# A nanobody against the exodeoxyribonuclease 7 small subunit: notebook of sequence changes

The target was the small subunit of exodeoxyribonuclease 7 from the Bacteroidota/Chlorobiota group, possibly one domain of it. The binder was a nanobody of 114 residues.

Target sequence: MSKKEQKNSFESSLKRLEKIVETLEQGEVSLEDSLSLFEEGIHLSKECLETLNKAELKIKQLTKNLNGKFQLTDFEEQ

Starting binder sequence: QVQLVESGGGLVQVGGSLRLSCVVSGSIDDDYSMGWYRQAPGKRREMVADIYSSGSTKYAGSVKGRFTISRDNAKKTSYLQMNNVKPEDTGVYYCRLMLNGVYWGQGTQVTVSS

Computed backbone of the complex, before any changes:
């Protein structure tokens, strides 16, 4: 999934989560509907957490590559 | 105001394929999830597949590998591609929309014949 597609998916999940929370806070839906919406919210929350974990790991990898590249470039160019 | 219209149901032979469509009518944004449920006579309505606003999917174990749910956000449409159908897939298939509540379509009959 491209960076742009993954960001759009993450934003879509956050927007949907916000709507679910607003709907549940209003308290105007049946218990059955509330459970369905809550279950959807749990699924989307897990997806958001997985995306953040993947982003964190990628940032750590890029930082490590940058440090190695900077050190190697300075050494080789001398 | 918000209505769901299913189409594509009918008679299909065992091992065959069928594609169901569900169109959301009305003005809604893209912050919704959709799904398909089914009900055989005398049985409870059961989940078949869900597709979330993120595009991720979830399937009932009985249909994994045979059915595929997809969505077209521009058309506000969900599709259920049913492949390698079995007699136990017979039933009324209902489109479900999760928006500011849960909305159901009228259902479309799928009959798998041997």
């Amino acid at each position: 999934m491209s960076k742009k597609e993954q960001k759009n998916s993450f934003e879509s999940s956050l927007k949907r989560l916000e709507k679910i929370v607003e709907t549940l806070e209003q308290g105007e839906v049946s218990l059955e509907d509330s459970l369905s919406l809550f279950e959807e919210g749990i699924h989307l929350s897990k997806e958001c957490l997985e995306t953040l974990n993947k982003a964190e790991l990628k940032i750590k990898q890029l930082t490590k590559n940058l440090n190695g590249k900077f050190q190697l470039t300075d050494f080789e160019e001398q | 105001q918000v209505q769901l219209v299913e189409s594509g149901g009918g008679l299909v032979q065992v091992g065959g394929s069928l594609r169901l469509s569900c169109v959301v009518s009305g003005s809604i944004d893209d912050d919704y999830s959709m799904g398909w449920y089914r009900q055989a006579p005398g049985k409870r309505r059961e989940m078949v597949a869900d597709i979330y606003s993120s595009g991720s999917t979830k399937y009932a174990g009985s249909v994994k590998g045979r059915f595929t749910i997809s969505r077209d956000n521009a058309k506000k449409t969900s599709y259920l591609q049913m492949n390698n159908v079995k007699p136990e897939d017979t039933g009324v298939y209902y489109c479900r929309l999760m928006l500011n509540g849960v909305y159901w379509g009228q259902g479309t009959q799928v009959t798998v014949s041997s």

Residues are numbered sequentially along each chain as shown, not by an antibody scheme. Every structure and every binding effect described here was computed; none was measured.

The site posed a problem of mixed chemistry. It lay mostly on two helices of the target. One offered the basic residues K15, R16 and K19 beside small polar serines; the other offered the acids D33, E39, E40 and E47, with the leucines L37 and L44 among them. A binder therefore had to place acids near the basic patch, avoid bringing like charges together, and still find some greasy surface to cover. In the starting model, the binder's CDR1 faced mainly the basic patch, CDR2 reached R16 and the E40 to E47 stretch, and CDR3 lay near R16, D33, S36 and E40. Each variant below was compared with the parent sequence, meaning the best design up to that point.

## 1. D29W

The first change was in CDR1, where the binder's D29 formed a salt bridge with the target's K19. Tryptophan replaced that acid with a large, neutral aromatic.

Bottom line on D29W: poorer predicted binding, so the parent sequence stayed as it was. W29 still lay against K19, but the salt bridge was gone. The binder's D31 gained a hydrogen bond to S12 and lost its backbone hydrogen bond to R16. The likely reason is that packing against K19 did not repay the lost charge pairing.

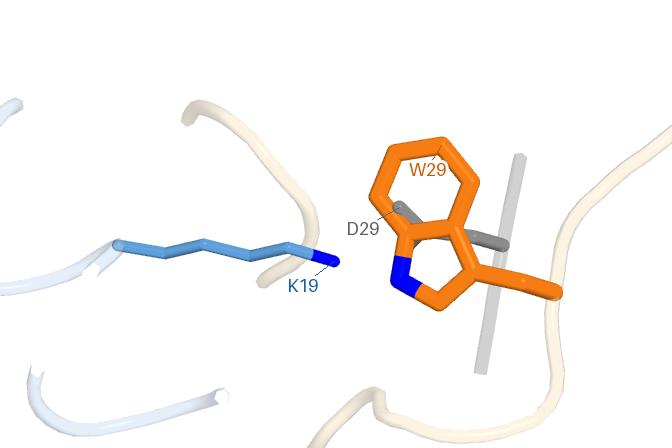
Close-up of D29W, with the old side chain gray, the new one orange and the target's K19 blue. Here and below, any dashes link polar atoms that lie close in one sampled model; only those that persist from model to model count as bonds in the text.

## 2. L99I

L99 sits in CDR3, and its backbone hydrogen-bonded to the target's R16. Isoleucine kept the side chain greasy but moved its branch next to the backbone.

For the L99I variant, we'd expect binding to be weaker than the parent's, and the change was dropped. The model gave no reliable placement for I99, so its contacts are unknown. Branching close to the backbone may have disturbed a stretch of loop whose backbone was doing the work.

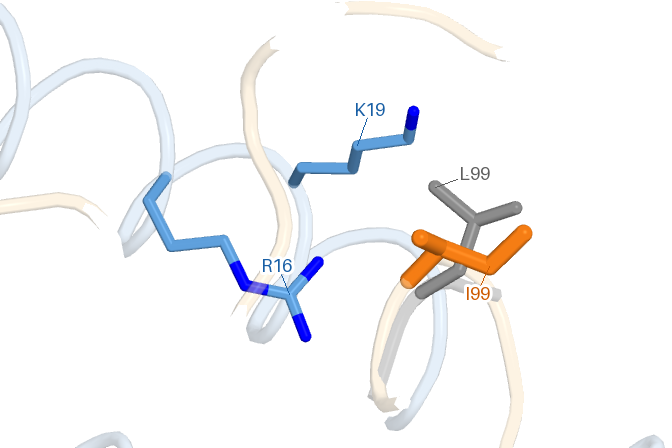
Close-up of L99I, with the target's R16 and K19 drawn.

## 3. S33Y

S33, in CDR1, made a hydrogen bond to the target's E40. Tyrosine kept a hydroxyl but added a bulky ring.

In comparison to the parent sequence, the binder carrying S33Y showed a predicted loss of affinity for the target, and S33 was retained. Y33 could not be positioned with confidence. Its size is the plainest suspect, since a small serine had fitted there.

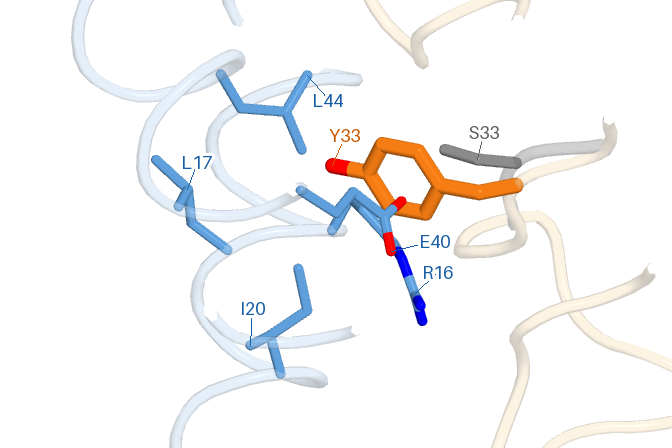
S33Y laid onto the earlier design's pose, with the target's R16, L17, I20, E40 and L44 drawn.

## 4. M98K

M98, in CDR3, packed against E40 with its side chain, while its backbone hydrogen-bonded to R16. Lysine put a positive charge at that position.

Think of M98K as a predicted downgrade to binding; the parent sequence kept its methionine. An attraction to E40 might have been hoped for, but the modelled position of K98 was too uncertain to show one. A possible cost was the new positive charge near R16, which is also positive.

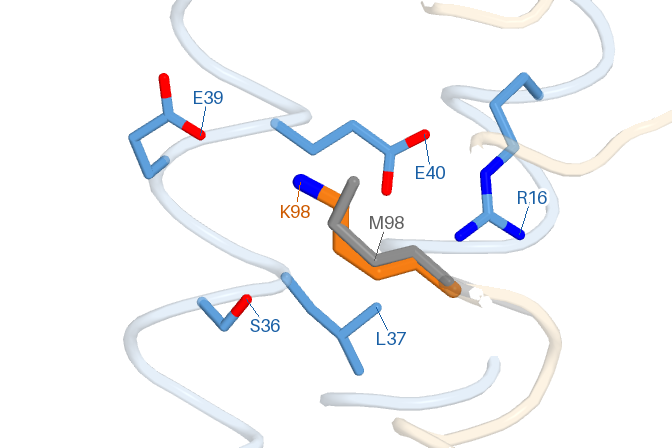
Close-up of M98K, with the target's R16, S36, L37, E39 and E40 drawn.

## 5. N100R

N100, further along CDR3, made only slight contact with the target's T23 and V29. Arginine was much longer and carried a positive charge.

Bottom line on N100R: binding was predicted to be poorer, and the change was not kept. No trustworthy position emerged for R100. Neither T23 nor V29 offers a negative charge to pair with arginine, which may be why it brought no benefit.

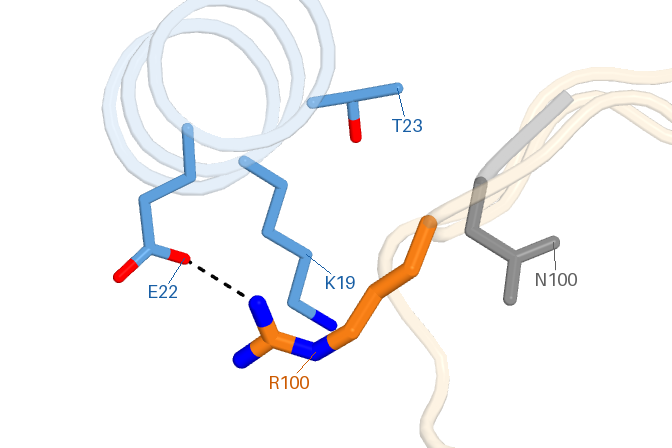
Close-up of N100R, with the target's K19, E22 and T23 drawn.

## 6. G101L

The binder's G101 lay at the edge of the interface, in light contact with V29, D33 and L37. Leucine added a greasy side chain near two greasy target residues.

For the G101L variant, we'd expect weaker binding than the parent's, so glycine remained. Where L101 would sit was left unresolved. Glycine allows backbone shapes that other residues resist, and losing that freedom may have outweighed any greasy contact.

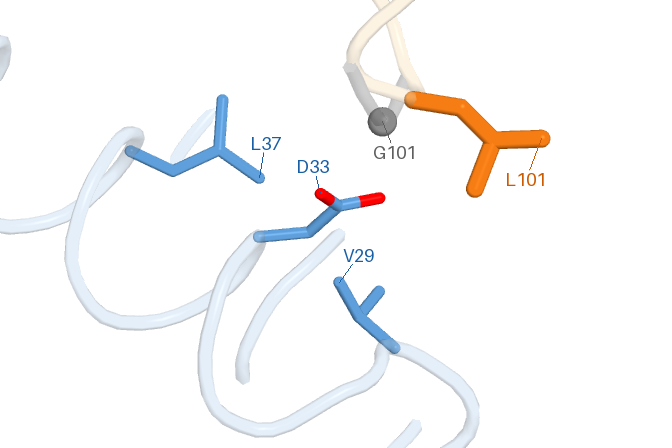
Close-up of G101L, with the target's V29, D33 and L37 drawn.

## 7. S33A, S53R, S54D and L99I

This variant carried four changes. S33 hydrogen-bonded to E40; S53, in CDR2, packed against R16; S54 beside it hydrogen-bonded to E47 through its side chain and to S9 through its backbone; and L99 made its backbone hydrogen bond to R16.

In comparison to the parent sequence, the binder with all four changes showed a large predicted loss of affinity, and none was carried forward. None of the new residues had a dependable placement. L99I had already been unfavorable alone, but the other shares cannot be separated. One plausible contributor was like charge meeting like, with R53 near R16 and D54 near E47.

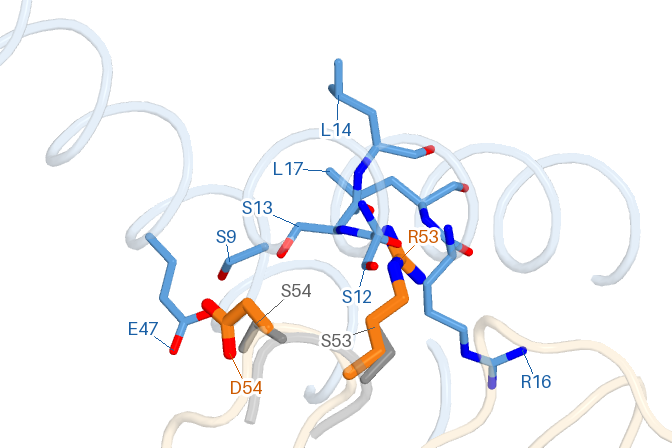
S54D and S53R laid onto the earlier design's pose, with the target's S9, S12, S13, L14, R16, L17 and E47 drawn.

## 8. Y52F

Y52, in CDR2, lay against the target's E40, H43 and L44. Phenylalanine kept the ring and removed only the hydroxyl.

Think of Y52F as a neutral change for predicted binding; tyrosine stayed in the parent sequence. F52 still covered E40 and H43, though L44 dropped out of its contacts, and the binder's M98 picked up packing on L37. The ring probably matters more here than the hydroxyl.

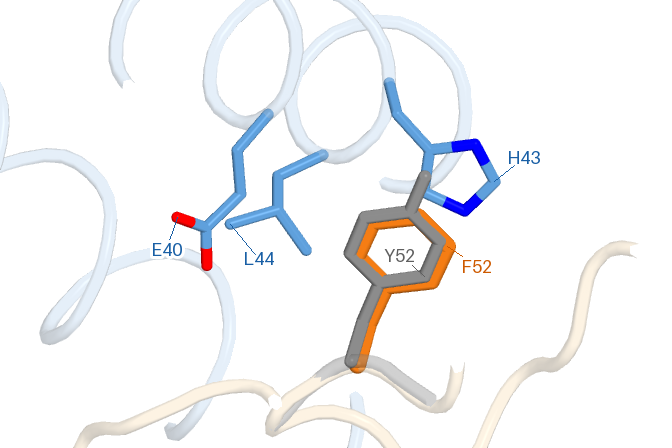
Close-up of Y52F, with the target's E40, H43 and L44 drawn.

## 9. S54W

S54 held its place with a side-chain hydrogen bond to E47 and a backbone one to S9. Tryptophan is far larger.

Bottom line on S54W: much poorer predicted binding, and serine was kept. The model could not settle W54 into a clear position. A side chain of that size probably did not fit where a serine had sat close to the helix.

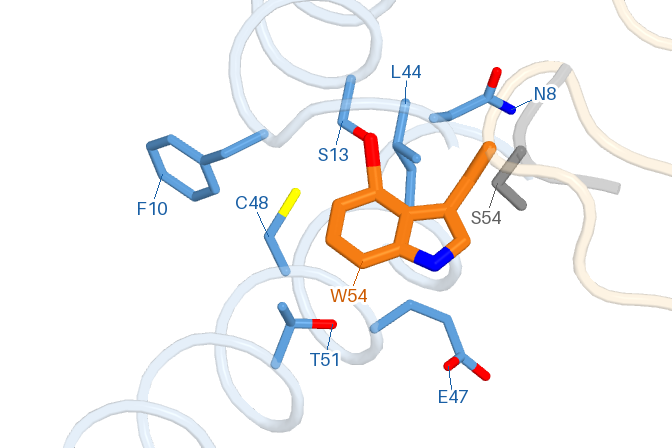
Close-up of S54W, with the target's N8, F10, S13, L44, E47, C48 and T51 drawn.

## 10. L99V

Here L99, whose backbone hydrogen-bonded to R16, became valine, which is shorter and, like isoleucine, branched next to the backbone.

For the L99V variant, we'd expect binding to be weaker than the parent's, and leucine stayed. V99 had no firm modelled position. The result agrees with the one for isoleucine and fits the idea that this loop tolerates such branching poorly.

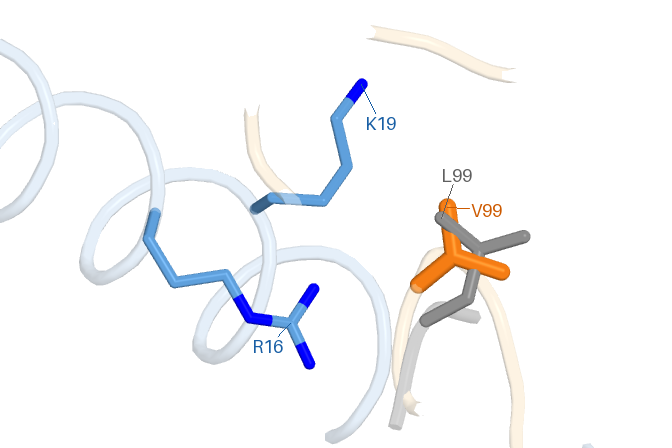
Close-up of L99V, with the target's R16 and K19 drawn.

## 11. Y52L

Y52 was changed again, this time to leucine, which is greasy but has no ring to lay against E40, H43 and L44.

In comparison to the parent sequence, the binder carrying Y52L showed a predicted loss of affinity, so Y52 remained. The contacts of L52 could not be assigned. Set beside the neutral phenylalanine, this suggests that the aromatic ring is what the position needs.

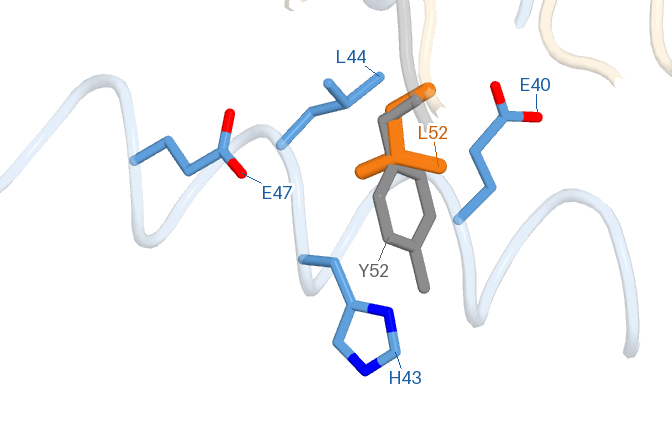
Close-up of Y52L, with the target's E40, H43, L44 and E47 drawn.

## 12. S53V

S53 packed against R16 and made no other listed contact. Valine was slightly larger and nonpolar.

Think of S53V as a predicted upgrade to binding; V53 was carried forward into a new parent sequence. It packed against S12, S13, R16 and L44, a broader contact than serine's, although D31 lost its backbone hydrogen bond to R16. The gain probably came from a compact greasy side chain reaching L44.

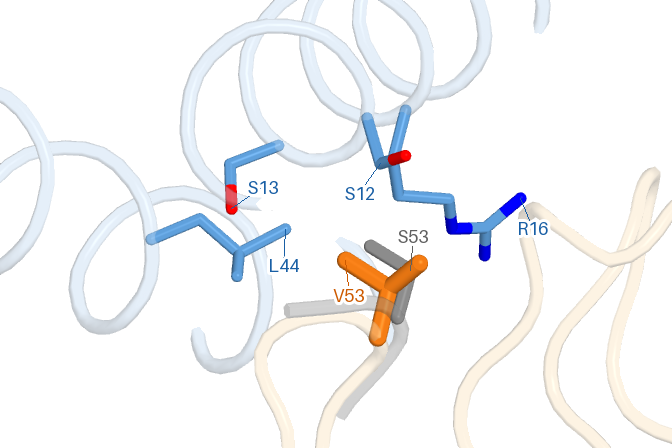
Close-up of S53V, with the target's S12, S13, R16 and L44 drawn.

## 13. S33Y, with V53 in place

The tyrosine change was repeated in the new parent sequence, where S33 still hydrogen-bonded to E40.

Bottom line on S33Y in this setting: much poorer predicted binding, and S33 was kept. Y33 again had no well-defined placement. Bulk remains the simplest explanation, but the contacts do not show why the loss was larger than before.

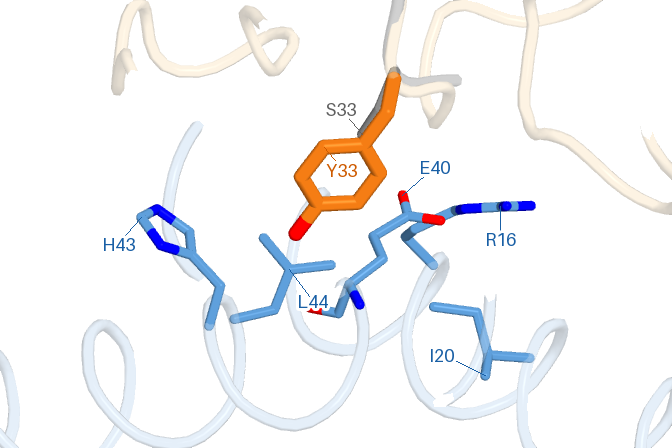
S33Y laid onto the earlier design's pose, with the target's R16, I20, E40, H43 and L44 drawn.

## 14. M98H

M98 packed on E40 and hydrogen-bonded to R16 through its backbone. Histidine brought a polar aromatic ring.

For the M98H variant, we'd expect binding to be stronger than the parent's, and H98 joined V53 in the new parent sequence. The backbone bond to R16 survived. H98 also hydrogen-bonded to S36 and E40 and packed on S36, L37 and E40, while D31 regained its backbone bond to R16. A ring that can both pack and hydrogen-bond probably suits this mixed patch better than methionine.

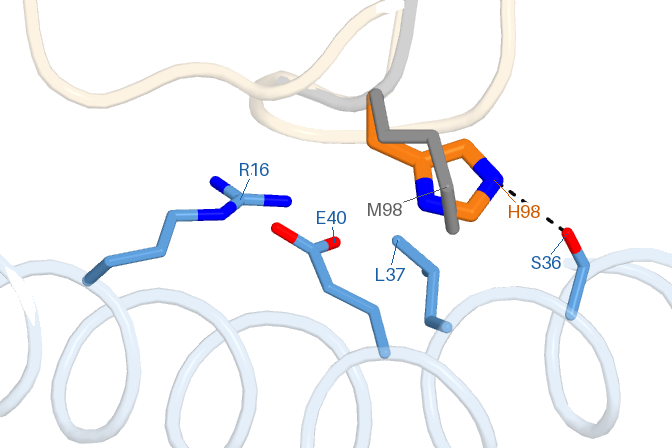
Close-up of M98H, with the target's R16, S36, L37 and E40 drawn.

## 15. L99Y

L99 still contributed its backbone hydrogen bond to R16. Tyrosine added a large ring without branching next to the backbone.

In comparison to the parent sequence, the binder carrying L99Y showed no predicted change in affinity, and leucine stayed. Y99 kept the backbone bond. D31 gained packing on R16 but lost its salt bridge with K15, and V53 moved off L44. These small gains and losses may simply have cancelled out.

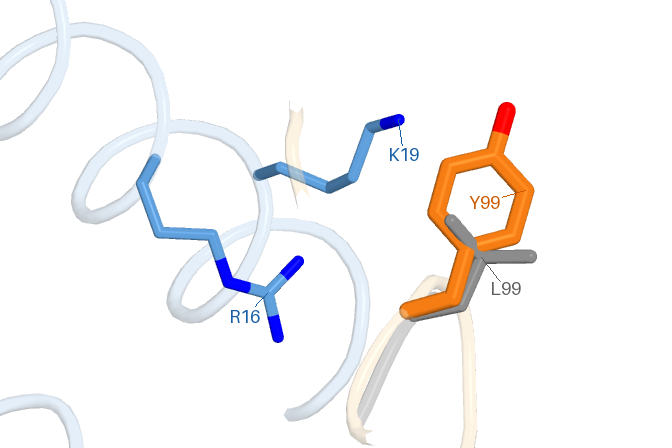
Close-up of L99Y, with the target's R16 and K19 drawn.

## 16. D31Y, L99Y, N100Y and V102H

Four changes came together. In the parent sequence, D31 packed on K15, formed a salt bridge with it and made a backbone hydrogen bond to R16; L99 made its own backbone bond to R16; N100 lightly touched K19 and T23; and V102 packed on D33 and L37.

Think of this combination as a severe predicted downgrade to binding; nothing from it was kept. That happened despite many new contacts: Y99 packed on K19, Y100 bonded to K19 and T23, and H102 added a hydrogen bond to D33. Y31 packed on S12 and K15 but had lost the salt bridge, and H98 lost its bond to S36. Removing the acid at 31 may have contributed, but these changes were not separated.

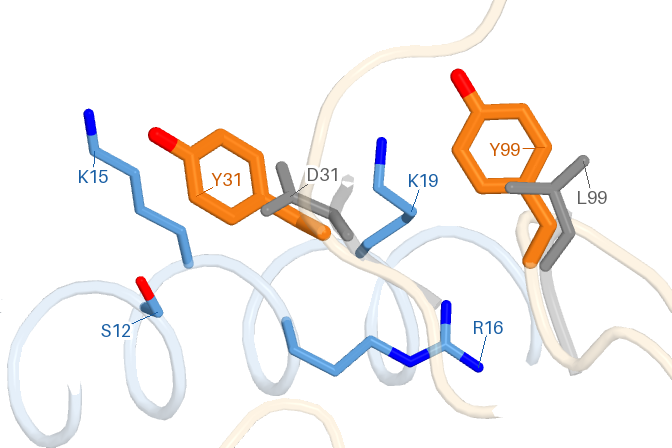
Close-up of D31Y and L99Y, with the target's S12, K15, R16 and K19 drawn.

## 17. D31E, V53P, S54G and S56T

This set touched CDR1 and CDR2. D31 had its contacts with K15 and R16, V53 packed on S12, R16 and L44, S54 hydrogen-bonded to E47, and S56 hydrogen-bonded to H43 and E47.

Bottom line on the four together: predicted binding was essentially unaffected, and the parent sequence was left alone. E31 shifted to S12 and R16, P53 lost L44, and G54 gave up the bond to E47. T56 kept both of its bonds and added packing on E47, while the binder's D30 formed a salt bridge with K19. That new charge pairing may have offset losses elsewhere, though individual effects remain unknown.

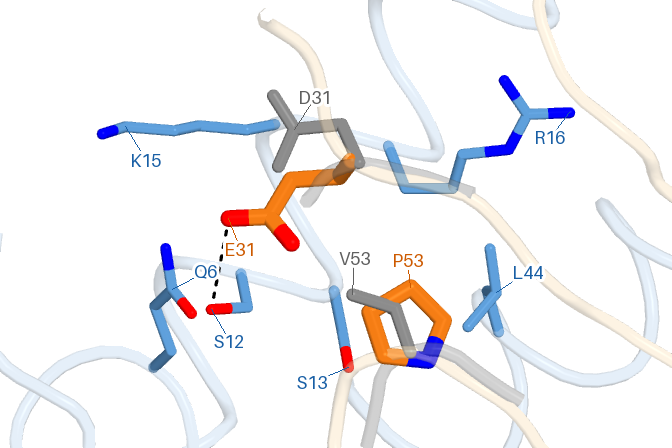
Close-up of D31E and V53P, with the target's Q6, S12, S13, K15, R16 and L44 drawn.

## 18. S33Y, with V53 and H98 in place

Tyrosine was tried at S33 once more. The serine now both hydrogen-bonded to E40 and packed on it.

For this S33Y variant, we'd expect weaker binding than the parent's, so serine stayed. This time Y33 was placed, packing on E40 without the hydrogen bond. D31 lost its listed contacts with K15 and R16, while D30 formed a salt bridge with K15 and K58 packed on H43. The disturbance of D31 probably cost more than the new contacts returned.

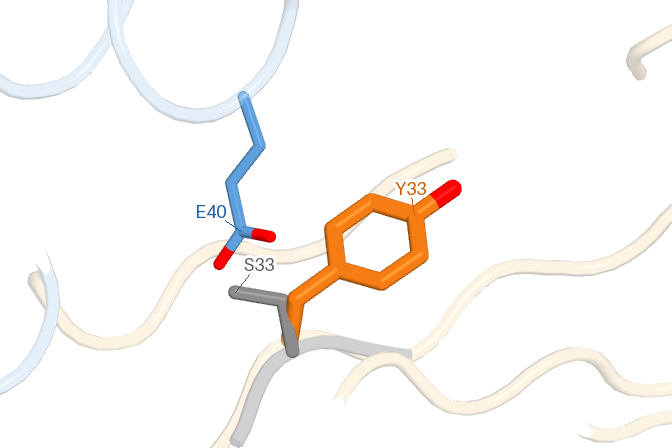
Close-up of S33Y, with the target's E40 drawn.

## 19. S33Y, K58R, R96N and L99Y

The tyrosine at 33 now came with three companions. S33 touched E40 as before, K58 in CDR2 had no steady contact with the target, R96 in CDR3 only grazed S36, and L99 made its backbone bond to R16.

In comparison to the parent sequence, the binder with all four changes showed a predicted gain in affinity, and all four were carried forward. Y33 packed on E40. R58 formed a salt bridge with E39 and packed on H43. Y99 kept its backbone bond to R16 and added a hydrogen bond and packing on K19. N96 had no steady contact, and H98 lost its bond to S36. The R58 salt bridge is a plausible source of the gain, but K58R and R96N were never tested alone.

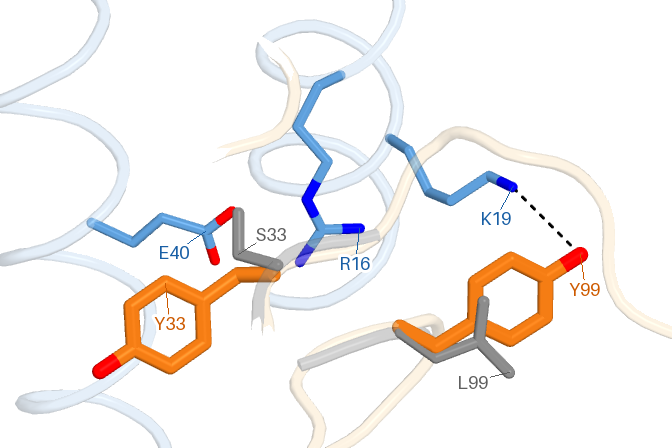
Close-up of L99Y and S33Y, with the target's R16, K19 and E40 drawn.

## The best design

The overall best was this last variant, which carries S33Y, S53V, K58R, R96N, M98H and L99Y relative to the start. Its predicted binding was far better than the starting design's, and its interface was modelled with confidence.

Best binder sequence: QVQLVESGGGLVQVGGSLRLSCVVSGSIDDDYYMGWYRQAPGKRREMVADIYVSGSTRYAGSVKGRFTISRDNAKKTSYLQMNNVKPEDTGVYYCNLHYNGVYWGQGTQVTVSS

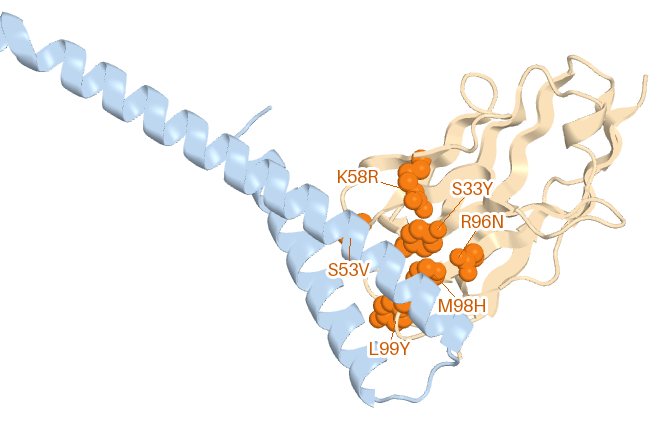
The whole final complex, with the target pale blue, the binder pale orange and the side chains that differ from the start shown as orange spheres.

## What this target wants from a binder

The predictions favor acids in CDR1 facing the target's basic patch. D29 pairs with K19, and replacing it with tryptophan was unfavorable. D31 lies against K15, R16 and K19; glutamate was tolerated there within a neutral group, while tyrosine appeared only in a group that did badly.

In CDR2, position 52 favors an aromatic ring over E40 and H43: phenylalanine matched tyrosine, and leucine did not. Position 53 favors a compact greasy side chain such as valine. Position 54 is best kept small, since tryptophan was strongly unfavorable. S56 supplies hydrogen bonds to H43 and E47, and threonine kept them. Arginine at 58 can reach E39, though its separate value is unproven.

In CDR3, histidine is favored at 98, where it meets S36, L37 and E40; lysine was not. Position 99 accepts leucine or tyrosine, but isoleucine and valine were unfavorable. V102 covers D33 and L37 and is best left alone, as are N100, where arginine did badly, and G101, where leucine did.

Position 33 depends on its surroundings. Tyrosine was unfavorable there three times as a single change, and favorable only alongside K58R, R96N and L99Y. Above all, the predictions advise against bulk at tight positions and against trading away charge pairs for packing alone.